A tryptophan sat at the end of a short helix, with hydrophobic side chains and several acidic residues nearby. That was our site, on a DUF6894 domain-containing protein from Microvirga, and our binder was a nanobody.

The target sequence: MRCFFYLVNDQETILDDTGVEVADLETATVQARKAIAELRQDDEDALENWSGWRLDIVCPEGSLLHSLNLVATLH

The starting nanobody: EVQLVESGGGLVQPGGSLRLSCTTSTSGSFVYRGGWYRQAPGKQRELVASISIGGKAEYADSMKGRFTISRDNARNTVFLEMNNLTTEDTAVYYCNARLLSLTSGVHSYWGQGTQVTVSS

Predicted starting complex, target first:
Amino acid sequence: MRCFFYLVNDQETILDDTGVEVADLETATVQARKAIAELRQDDEDALENWSGWRLDIVCPEGSLLHSLNLVATLH
Amino acid sequence: EVQLVESGGGLVQPGGSLRLSCTTSTSGSFVYRGGWYRQAPGKQRELVASISIGGKAEYADSMKGRFTISRDNARNTVFLEMNNLTTEDTAVYYCNARLLSLTSGVHSYWGQGTQVTVSS
Repeated sequence: MRCFFYLVNDQETILDDTGVEVADLETATVQARKAIAELRQDDEDALENWSGWRLDIVCPEGSLLHSLNLVATLH
Repeated sequence: EVQLVESGGGLVQPGGSLRLSCTTSTSGSFVYRGGWYRQAPGKQRELVASISIGGKAEYADSMKGRFTISRDNARNTVFLEMNNLTTEDTAVYYCNARLLSLTSGVHSYWGQGTQVTVSS
């Protein structure tokens, strides 16, 4: 299945329309968590910088499949 | 592939202003932090300013009050406005972009540099 990842807060949405082919939503979620964990290691102020942001996993038809809070995921 | 294109440098008189821009071309990644660094002849590269995706800016102490960093996430562009320039600001200015790829993780990229010369 193809999934898209959007970075979203109260004021803006940042789209990457490239997407990723994954076996299922669980796999997409695992990949997203792994990438976010790497961001935590690189950005020492990540909890402050990403406050109020989420990562939305979206299907090709535009439906929200899952949403990850970046601060909760980074802790 | 990732490409950083810097522009806006040049020759300016003391007291003048310049606006640098850095546009990042990428697919499958988000620029989560952009920054400007500079290197004067005979000196080490130093941070000028950086800005997070959420818009939080950090400045080196010597640049506070004269320089402003900003971003346009829709265009993947980071700007540095430099005001009240002095000859001590003469340097090559480098763009840095830190990217998050949801397939390969965190990566950092540098531009080729743009010359800023402050001279009478």

Every structure and effect here came from computation, with no experimental measurement. Residues were numbered sequentially along each chain, without an antibody scheme. Each variant was built on the best design so far, which we will call the template.

We began with Ser29Leu and Lys56Arg, and the predicted binding outlook was neutral. In CDR1, Ser29 had only grazed the target's Asp16, and leucine found no lasting partner. In CDR2, arginine kept lysine's salt bridge to the target's Glu48, so either positive side chain seemed to serve. The template stayed unchanged.

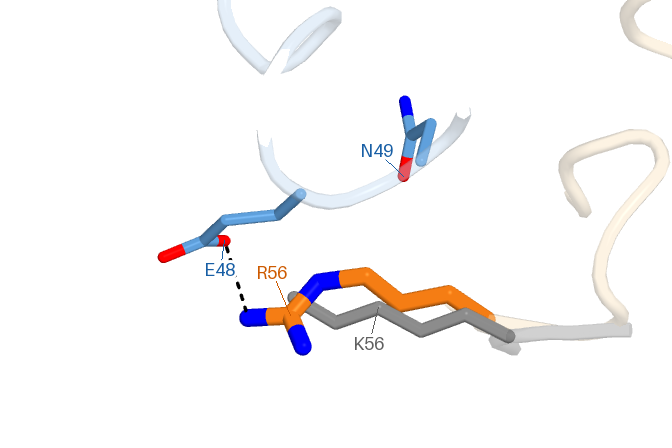
Lys56Arg beside the target's Glu48 and Asn49, with the old side chain in gray, the new in orange and target residues in blue. Each close-up shows one of several predicted models, with close polar atoms joined by dashes; the text counts only contacts that most of the models share.

With Gly54Asn, the binder was predicted to hold the target more firmly. This CDR2 glycine had merely brushed the target's Asn49 and Trp53. Asparagine packed against Asn49 and hydrogen-bonded both to its backbone and to Trp53. A small amide apparently reached polar partners that glycine could not, and this variant became the template.

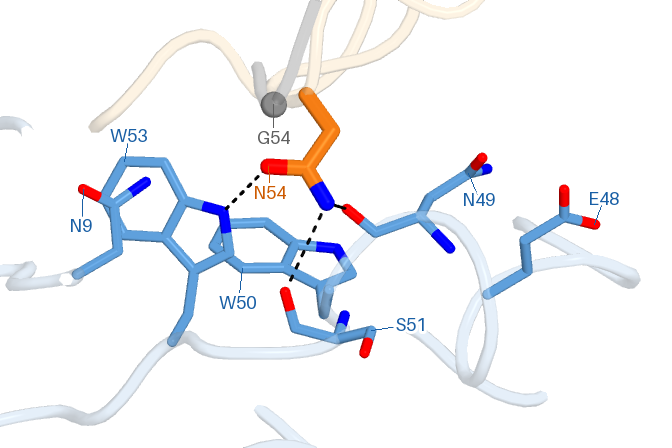
Gly54Asn among the target's Asn49, Trp50 and Trp53.

Leu100Arg with Thr103Leu was likely a major setback. In CDR3, Leu100 had rested on the target's Ala35 and Leu39, and Thr103 on its Val20. The variant could not be placed reliably, leaving no new contacts to read. A charge against a hydrophobic helix face was a plausible cause, though the substitutions were not separated.

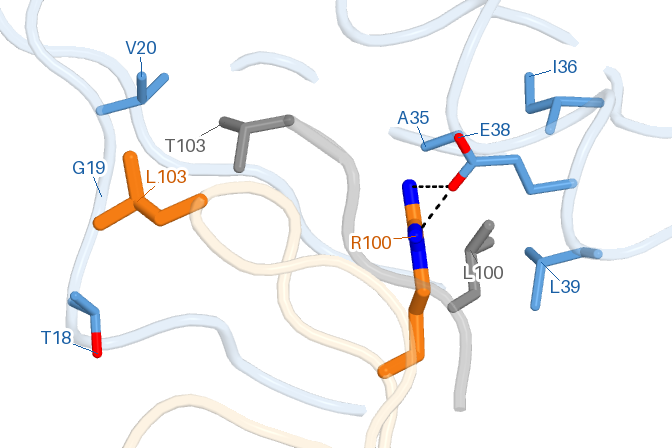
Leu100Arg and Thr103Leu near the target's Val20, Ala35 and Leu39.

For the variant with Arg33His and Leu102Met, the computed strength of binding persisted. Histidine gave up a salt bridge to the target's Asp43. Methionine, hydrophobic like leucine, stayed on the target's Phe5 and Leu55 but let go of Ala32. The pair seemed tolerated, but it was not carried forward.

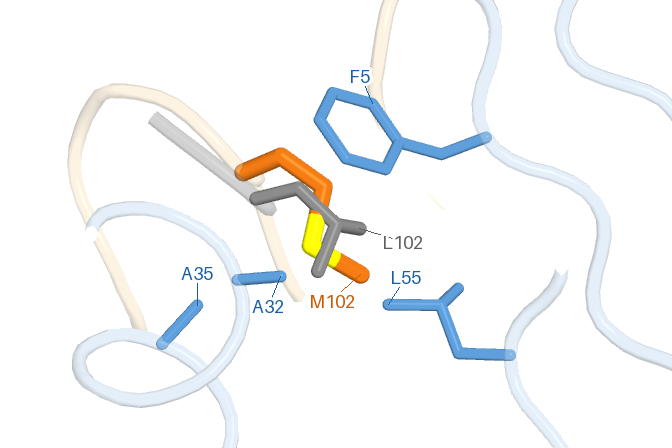
Leu102Met facing the target's Phe5, Ala32 and Leu55.

Arg33Met with Ser101Gly was predicted to make a looser binder than the template. The bridge to the target's Asp43 went again, as did serine's faint contact with its Ala35. The binder's Leu102 and Val106 also lost the target's Leu55 and Leu39, respectively. Since the previous variant had managed without that bridge, a more flexible CDR3 may have contributed.

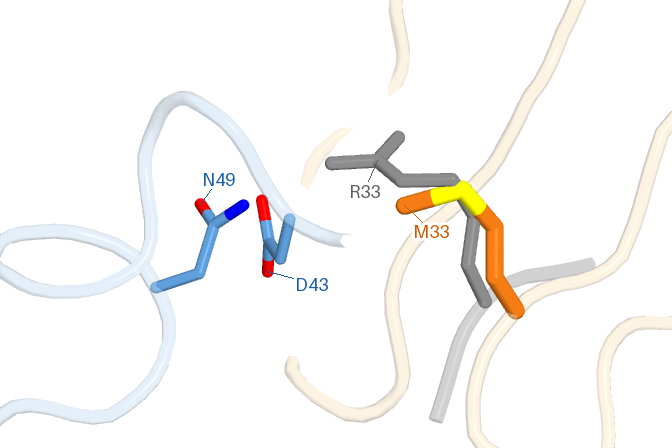
Arg33Met near the target's Asp43 and Asn49.

For Phe30Leu with Ser101Pro, the modelled binding outlook was negative. In CDR1, Phe30 had spanned the target's Phe5, Leu7, Ile14 and Asp16, whereas leucine reached only the latter two. Proline packed against the target's Ala35 and Glu38, but the binder shifted, and CDR2 lost contacts with the target's Trp53. Either the missing ring or the stiffer loop could have been responsible.

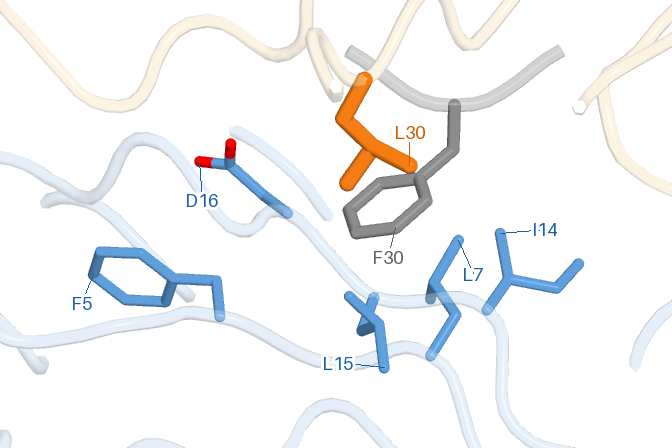
Phe30Leu against the target's Phe5, Leu7, Ile14 and Asp16.

With Phe30Ile and Arg98Thr, the binder was expected to hold the target less firmly. Of the ring's target partners, isoleucine kept only Leu7. In CDR3, the short, neutral threonine could not replace arginine's salt bridge to the target's Asp42, and the binder's Asn54 lost its hydrogen bond to Trp53. Both packing and polar losses may have mattered.

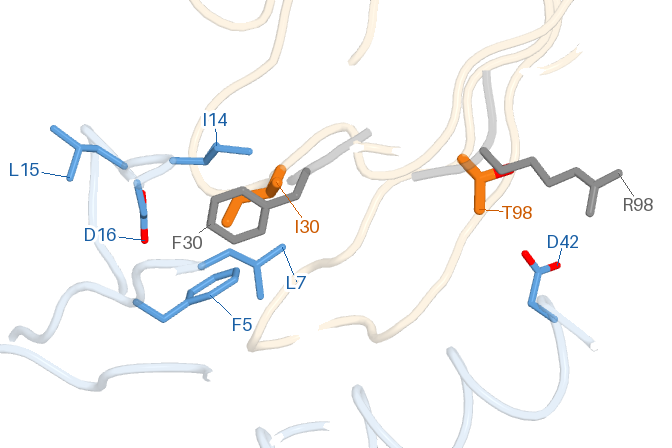
Phe30Ile and Arg98Thr with the target's Phe5, Leu7, Ile14 and Asp42.

Phe30Arg, on its own, was likely a setback. No dependable binding arrangement emerged, but this time the loss belonged to one position. The largely hydrophobic patch that had received the ring was presumably a poor home for a charged group.

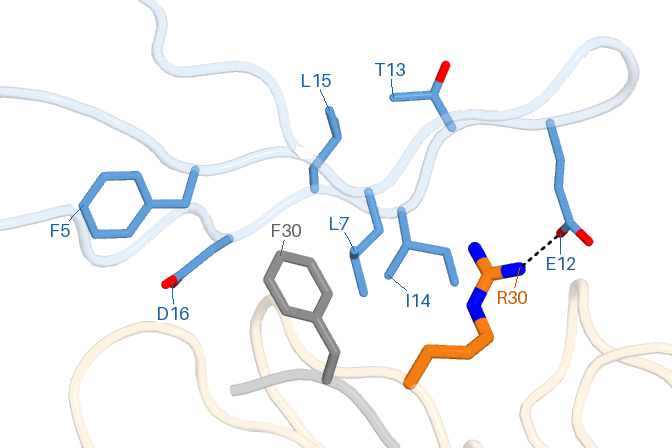
Phe30Arg near the target's Phe5, Leu7, Ile14 and Asp16.

For Tyr32Leu with Ser52Lys, the predicted strength of binding shrank. In CDR1, Tyr32 had packed against the target's Leu39 and Trp50 and hydrogen-bonded to Asp42, and leucine retained only Leu39. Lysine traded serine's contact with the target's Asn49 for a salt bridge to Asp43, while the binder's Ile53 lost its packing, and Asn54 its hydrogen bond, with the target's Trp53. The new bridge evidently did not make up the difference.

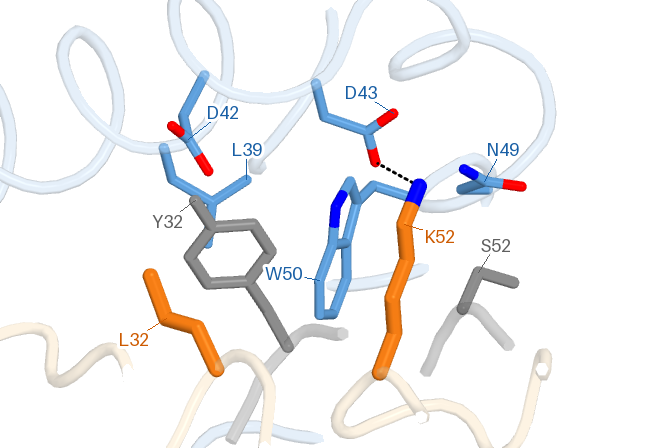
Tyr32Leu and Ser52Lys among the target's Leu39, Asp42, Asp43, Asn49 and Trp50.

Gly28Arg with Leu102Phe left the modelled binder neither tighter nor looser than the template. Arginine lay along the target's Thr18 and Val20 and hydrogen-bonded to its Gly19 backbone, while phenylalanine added Leu7 to leucine's target partners. Meanwhile, the binder's framework Asn73 lost a hydrogen bond to the target's Glu12. Extra contacts did not guarantee a gain, and the template still carried only Gly54Asn.

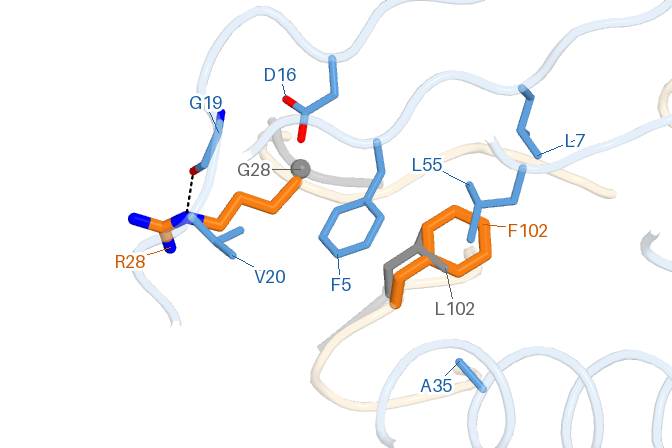
Leu102Phe and Gly28Arg with the target's Phe5, Leu7, Gly19, Val20 and Leu55.

For Tyr32Asp with Ser52Ala, the predicted binding outlook was positive. Aspartate kept the packing against the target's Leu39 and Trp50 and hydrogen-bonded to Trp50 in place of Asp42, while alanine stayed on the target's Asn49. The binder's Ile53, Arg98 and Leu100 gained contacts with the target's Asn49, Leu39 backbone and Ile36, respectively.

There were apparent costs, too. Aspartate sat near the like charge of the target's Asp43, Ile53 left the target's Ile14, and Asn54 lost both hydrogen bonds. Perhaps the smaller side chains let the surfaces settle together, though neither could be credited alone. Both joined the template.

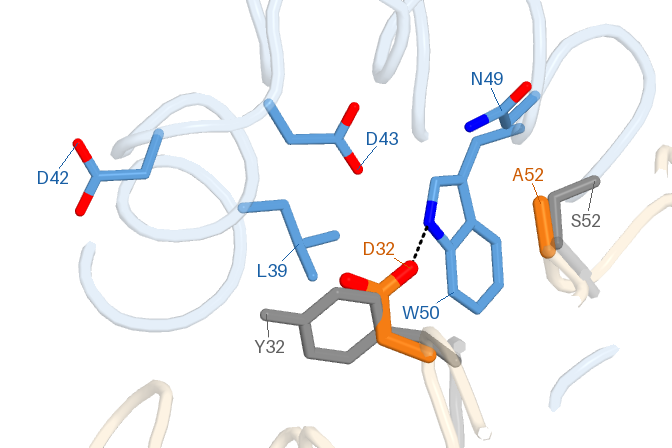
Tyr32Asp and Ser52Ala beside the target's Leu39, Asp43, Asn49 and Trp50.

With Ser104Lys and Val106Arg, the binder was predicted to hold the target far less firmly. Serine had skimmed the target's Glu38, and lysine found no stable contact. Arginine kept the backbone hydrogen bond to Glu38 and bridged to the target's Asp42, but gave up valine's packing against Leu39. The binder's Arg98 and Leu100 also lost their newly gained contacts, suggesting that CDR3 sat less well despite the charge pairing.

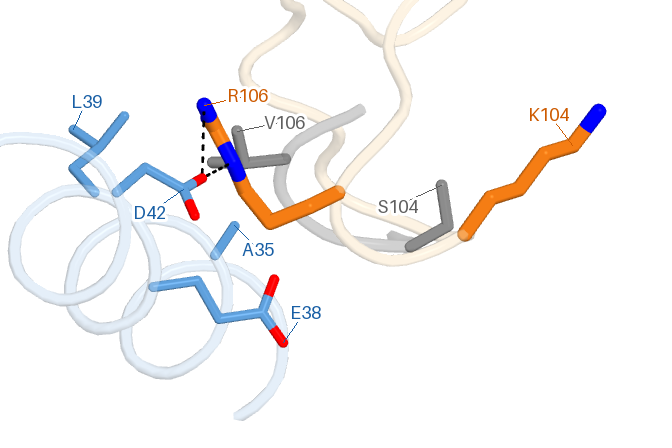
Val106Arg and Ser104Lys along the target's Glu38, Leu39 and Asp42.

Asp32Tyr with Asn54Gly was likely a large step backward. These reversions left Ser52Ala as the only change from the start. Tyrosine recovered its hydrogen bond to the target's Asp42, but the bond to Trp50 disappeared, glycine scarcely reached Asn49, and the binder's Ile53 came away from the target's Asn49 and Trp53. This supported the joint value of Asp32 and Asn54.

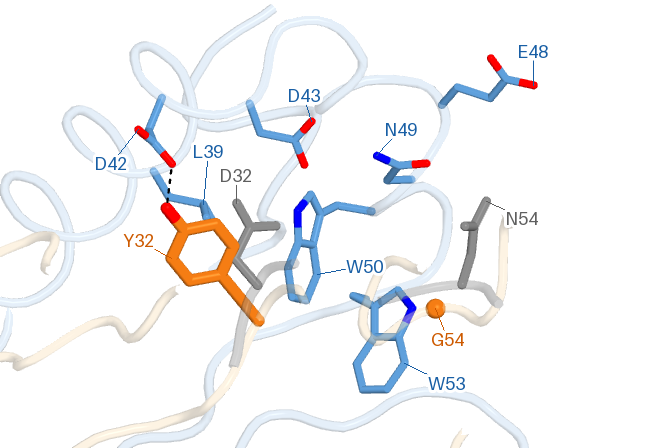
Asp32Tyr and Asn54Gly near the target's Asp42, Asn49, Trp50 and Trp53.

For Ser27Gly with Ile53Arg, the computed strength of binding fell sharply. Ser27 had touched the target's Thr18, and Ile53 had nestled against its Asn49, Trp50 and Trp53. The new complex was too uncertain to interpret, although a long, charged side chain may have fitted badly where compact isoleucine had been.

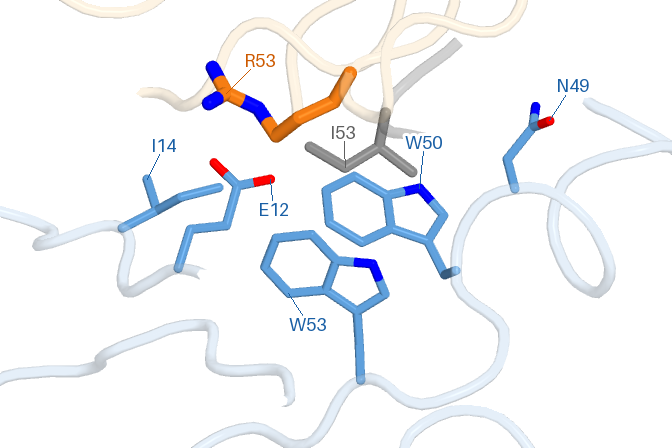
Ile53Arg facing the target's Asn49, Trp50 and Trp53.

Arg33Ser with Leu100Tyr was predicted to make a much looser binder than the template. Arg33 had bridged to the target's Asp43, and Leu100 had lain against its Ala35, Ile36 and Leu39. Again, no trustworthy placement was found. Because an earlier variant had tolerated losing Arg33, crowding by the rigid tyrosine ring seemed the likelier explanation.

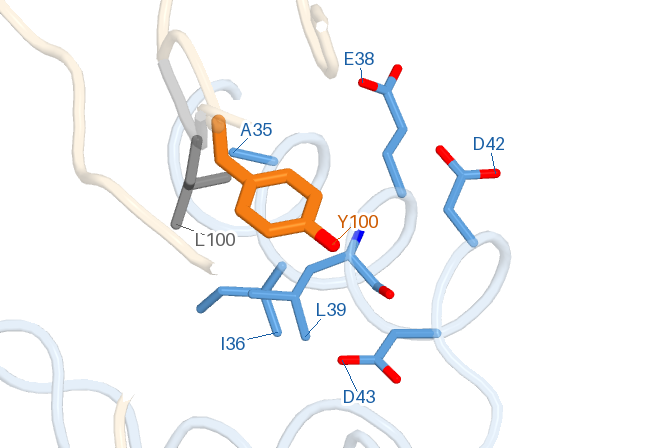
Leu100Tyr against the target's Ala35, Ile36 and Leu39.

For Leu100Met with Leu102Ile, the modelled binding outlook was positive. Methionine preserved the packing against the target's Ala35, Ile36 and Leu39. Isoleucine kept the target's Phe5 and exchanged Leu55 for Gln31 and Ala32 on the helix. Both positions remained hydrophobic, so the gain probably came from shape. The pair entered the template together.

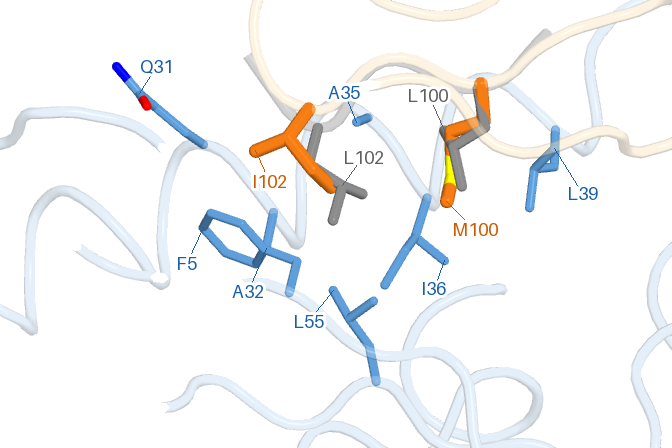
Leu102Ile and Leu100Met with the target's Phe5, Gln31, Ala32, Ala35, Ile36 and Leu39.

With Ile53Thr and Ser101Leu, the binder was expected to hold the target much more weakly. Threonine kept both target tryptophans but lost Asn49, and leucine, like serine, hardly met the target's Ala35. The binder's Ile102 slipped from the target's Gln31 and Ala32 to Leu55. Reduced hydrophobic bulk in CDR2 and a disturbed CDR3 were both possible causes.

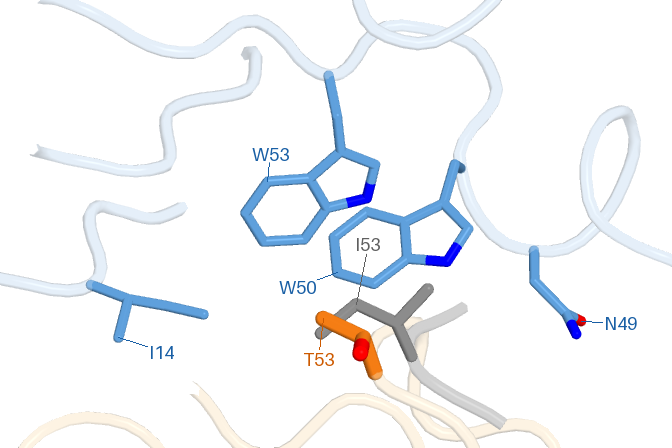
Ile53Thr beside the target's Asn49, Trp50 and Trp53.

Phe30Trp with Gly105Tyr was likely a severe setback. Tryptophan retained the target's Phe5, Leu7 and Ile14 but lost Asp16, and tyrosine packed against its Glu38, which glycine had only skirted. The binder's Ile102 and Val106 lost the target's Gln31 and Leu39, respectively. Added bulk may have strained the fit, but these modest contact changes did not explain the size of the drop.

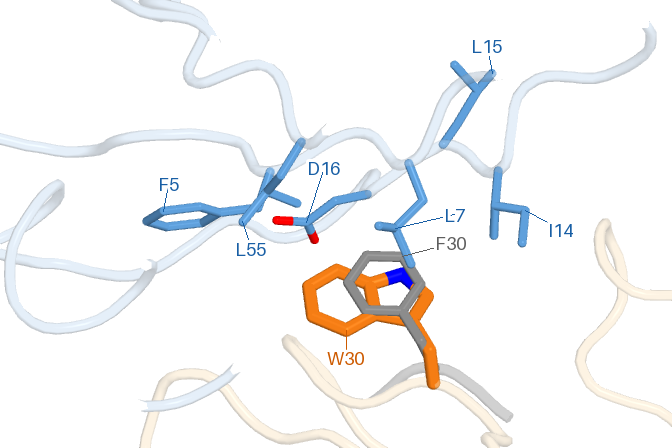
Phe30Trp among the target's Phe5, Leu7, Ile14 and Asp16.

The best design therefore carried Tyr32Asp, Ser52Ala, Gly54Asn, Leu100Met and Leu102Ile. It was predicted to bind far better than the starting nanobody, with moderate confidence in its modelled interface.

Its sequence: EVQLVESGGGLVQPGGSLRLSCTTSTSGSFVDRGGWYRQAPGKQRELVASIAINGKAEYADSMKGRFTISRDNARNTVFLEMNNLTTEDTAVYYCNARLMSITSGVHSYWGQGTQVTVSS

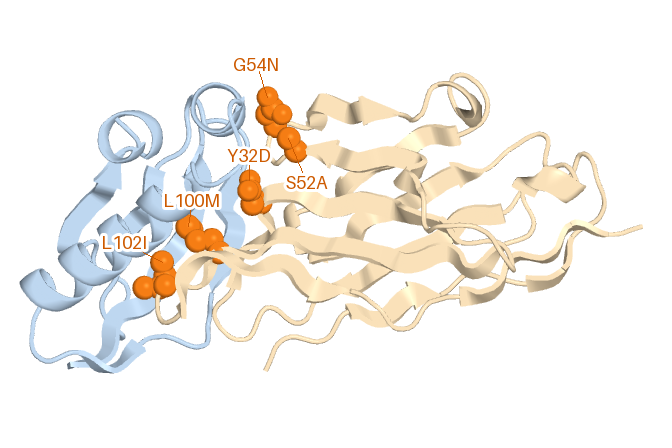
The whole final complex, with the target in pale blue, the binder in pale orange and the side chains that differ from the start as orange spheres.

So what did this target want from a binder? The predictions favored well-fitted hydrophobic side chains in all three loops: Phe30 on the target's Phe5, Leu7 and Ile14, Ile53 against its two tryptophans, and Met100, Ile102 and Val106 along its helix from Gen31 to Leu39. Around that core, they favored short side chains, with Asn54 beside the target's Asn49, and Asp32, accompanied by Ala52, hydrogen-bonding to the target's Trp50.

They disfavored every variant that replaced Phe30, although only arginine was tested there alone. Also in combination with other substitutions, they disfavored changing Ser101, placing tyrosine at binder position 100, and putting arginine at 53, 100 or 106. For all the acidic residues at this site, the predictions favored keeping its hydrophobic surfaces covered over trading that packing for salt bridges.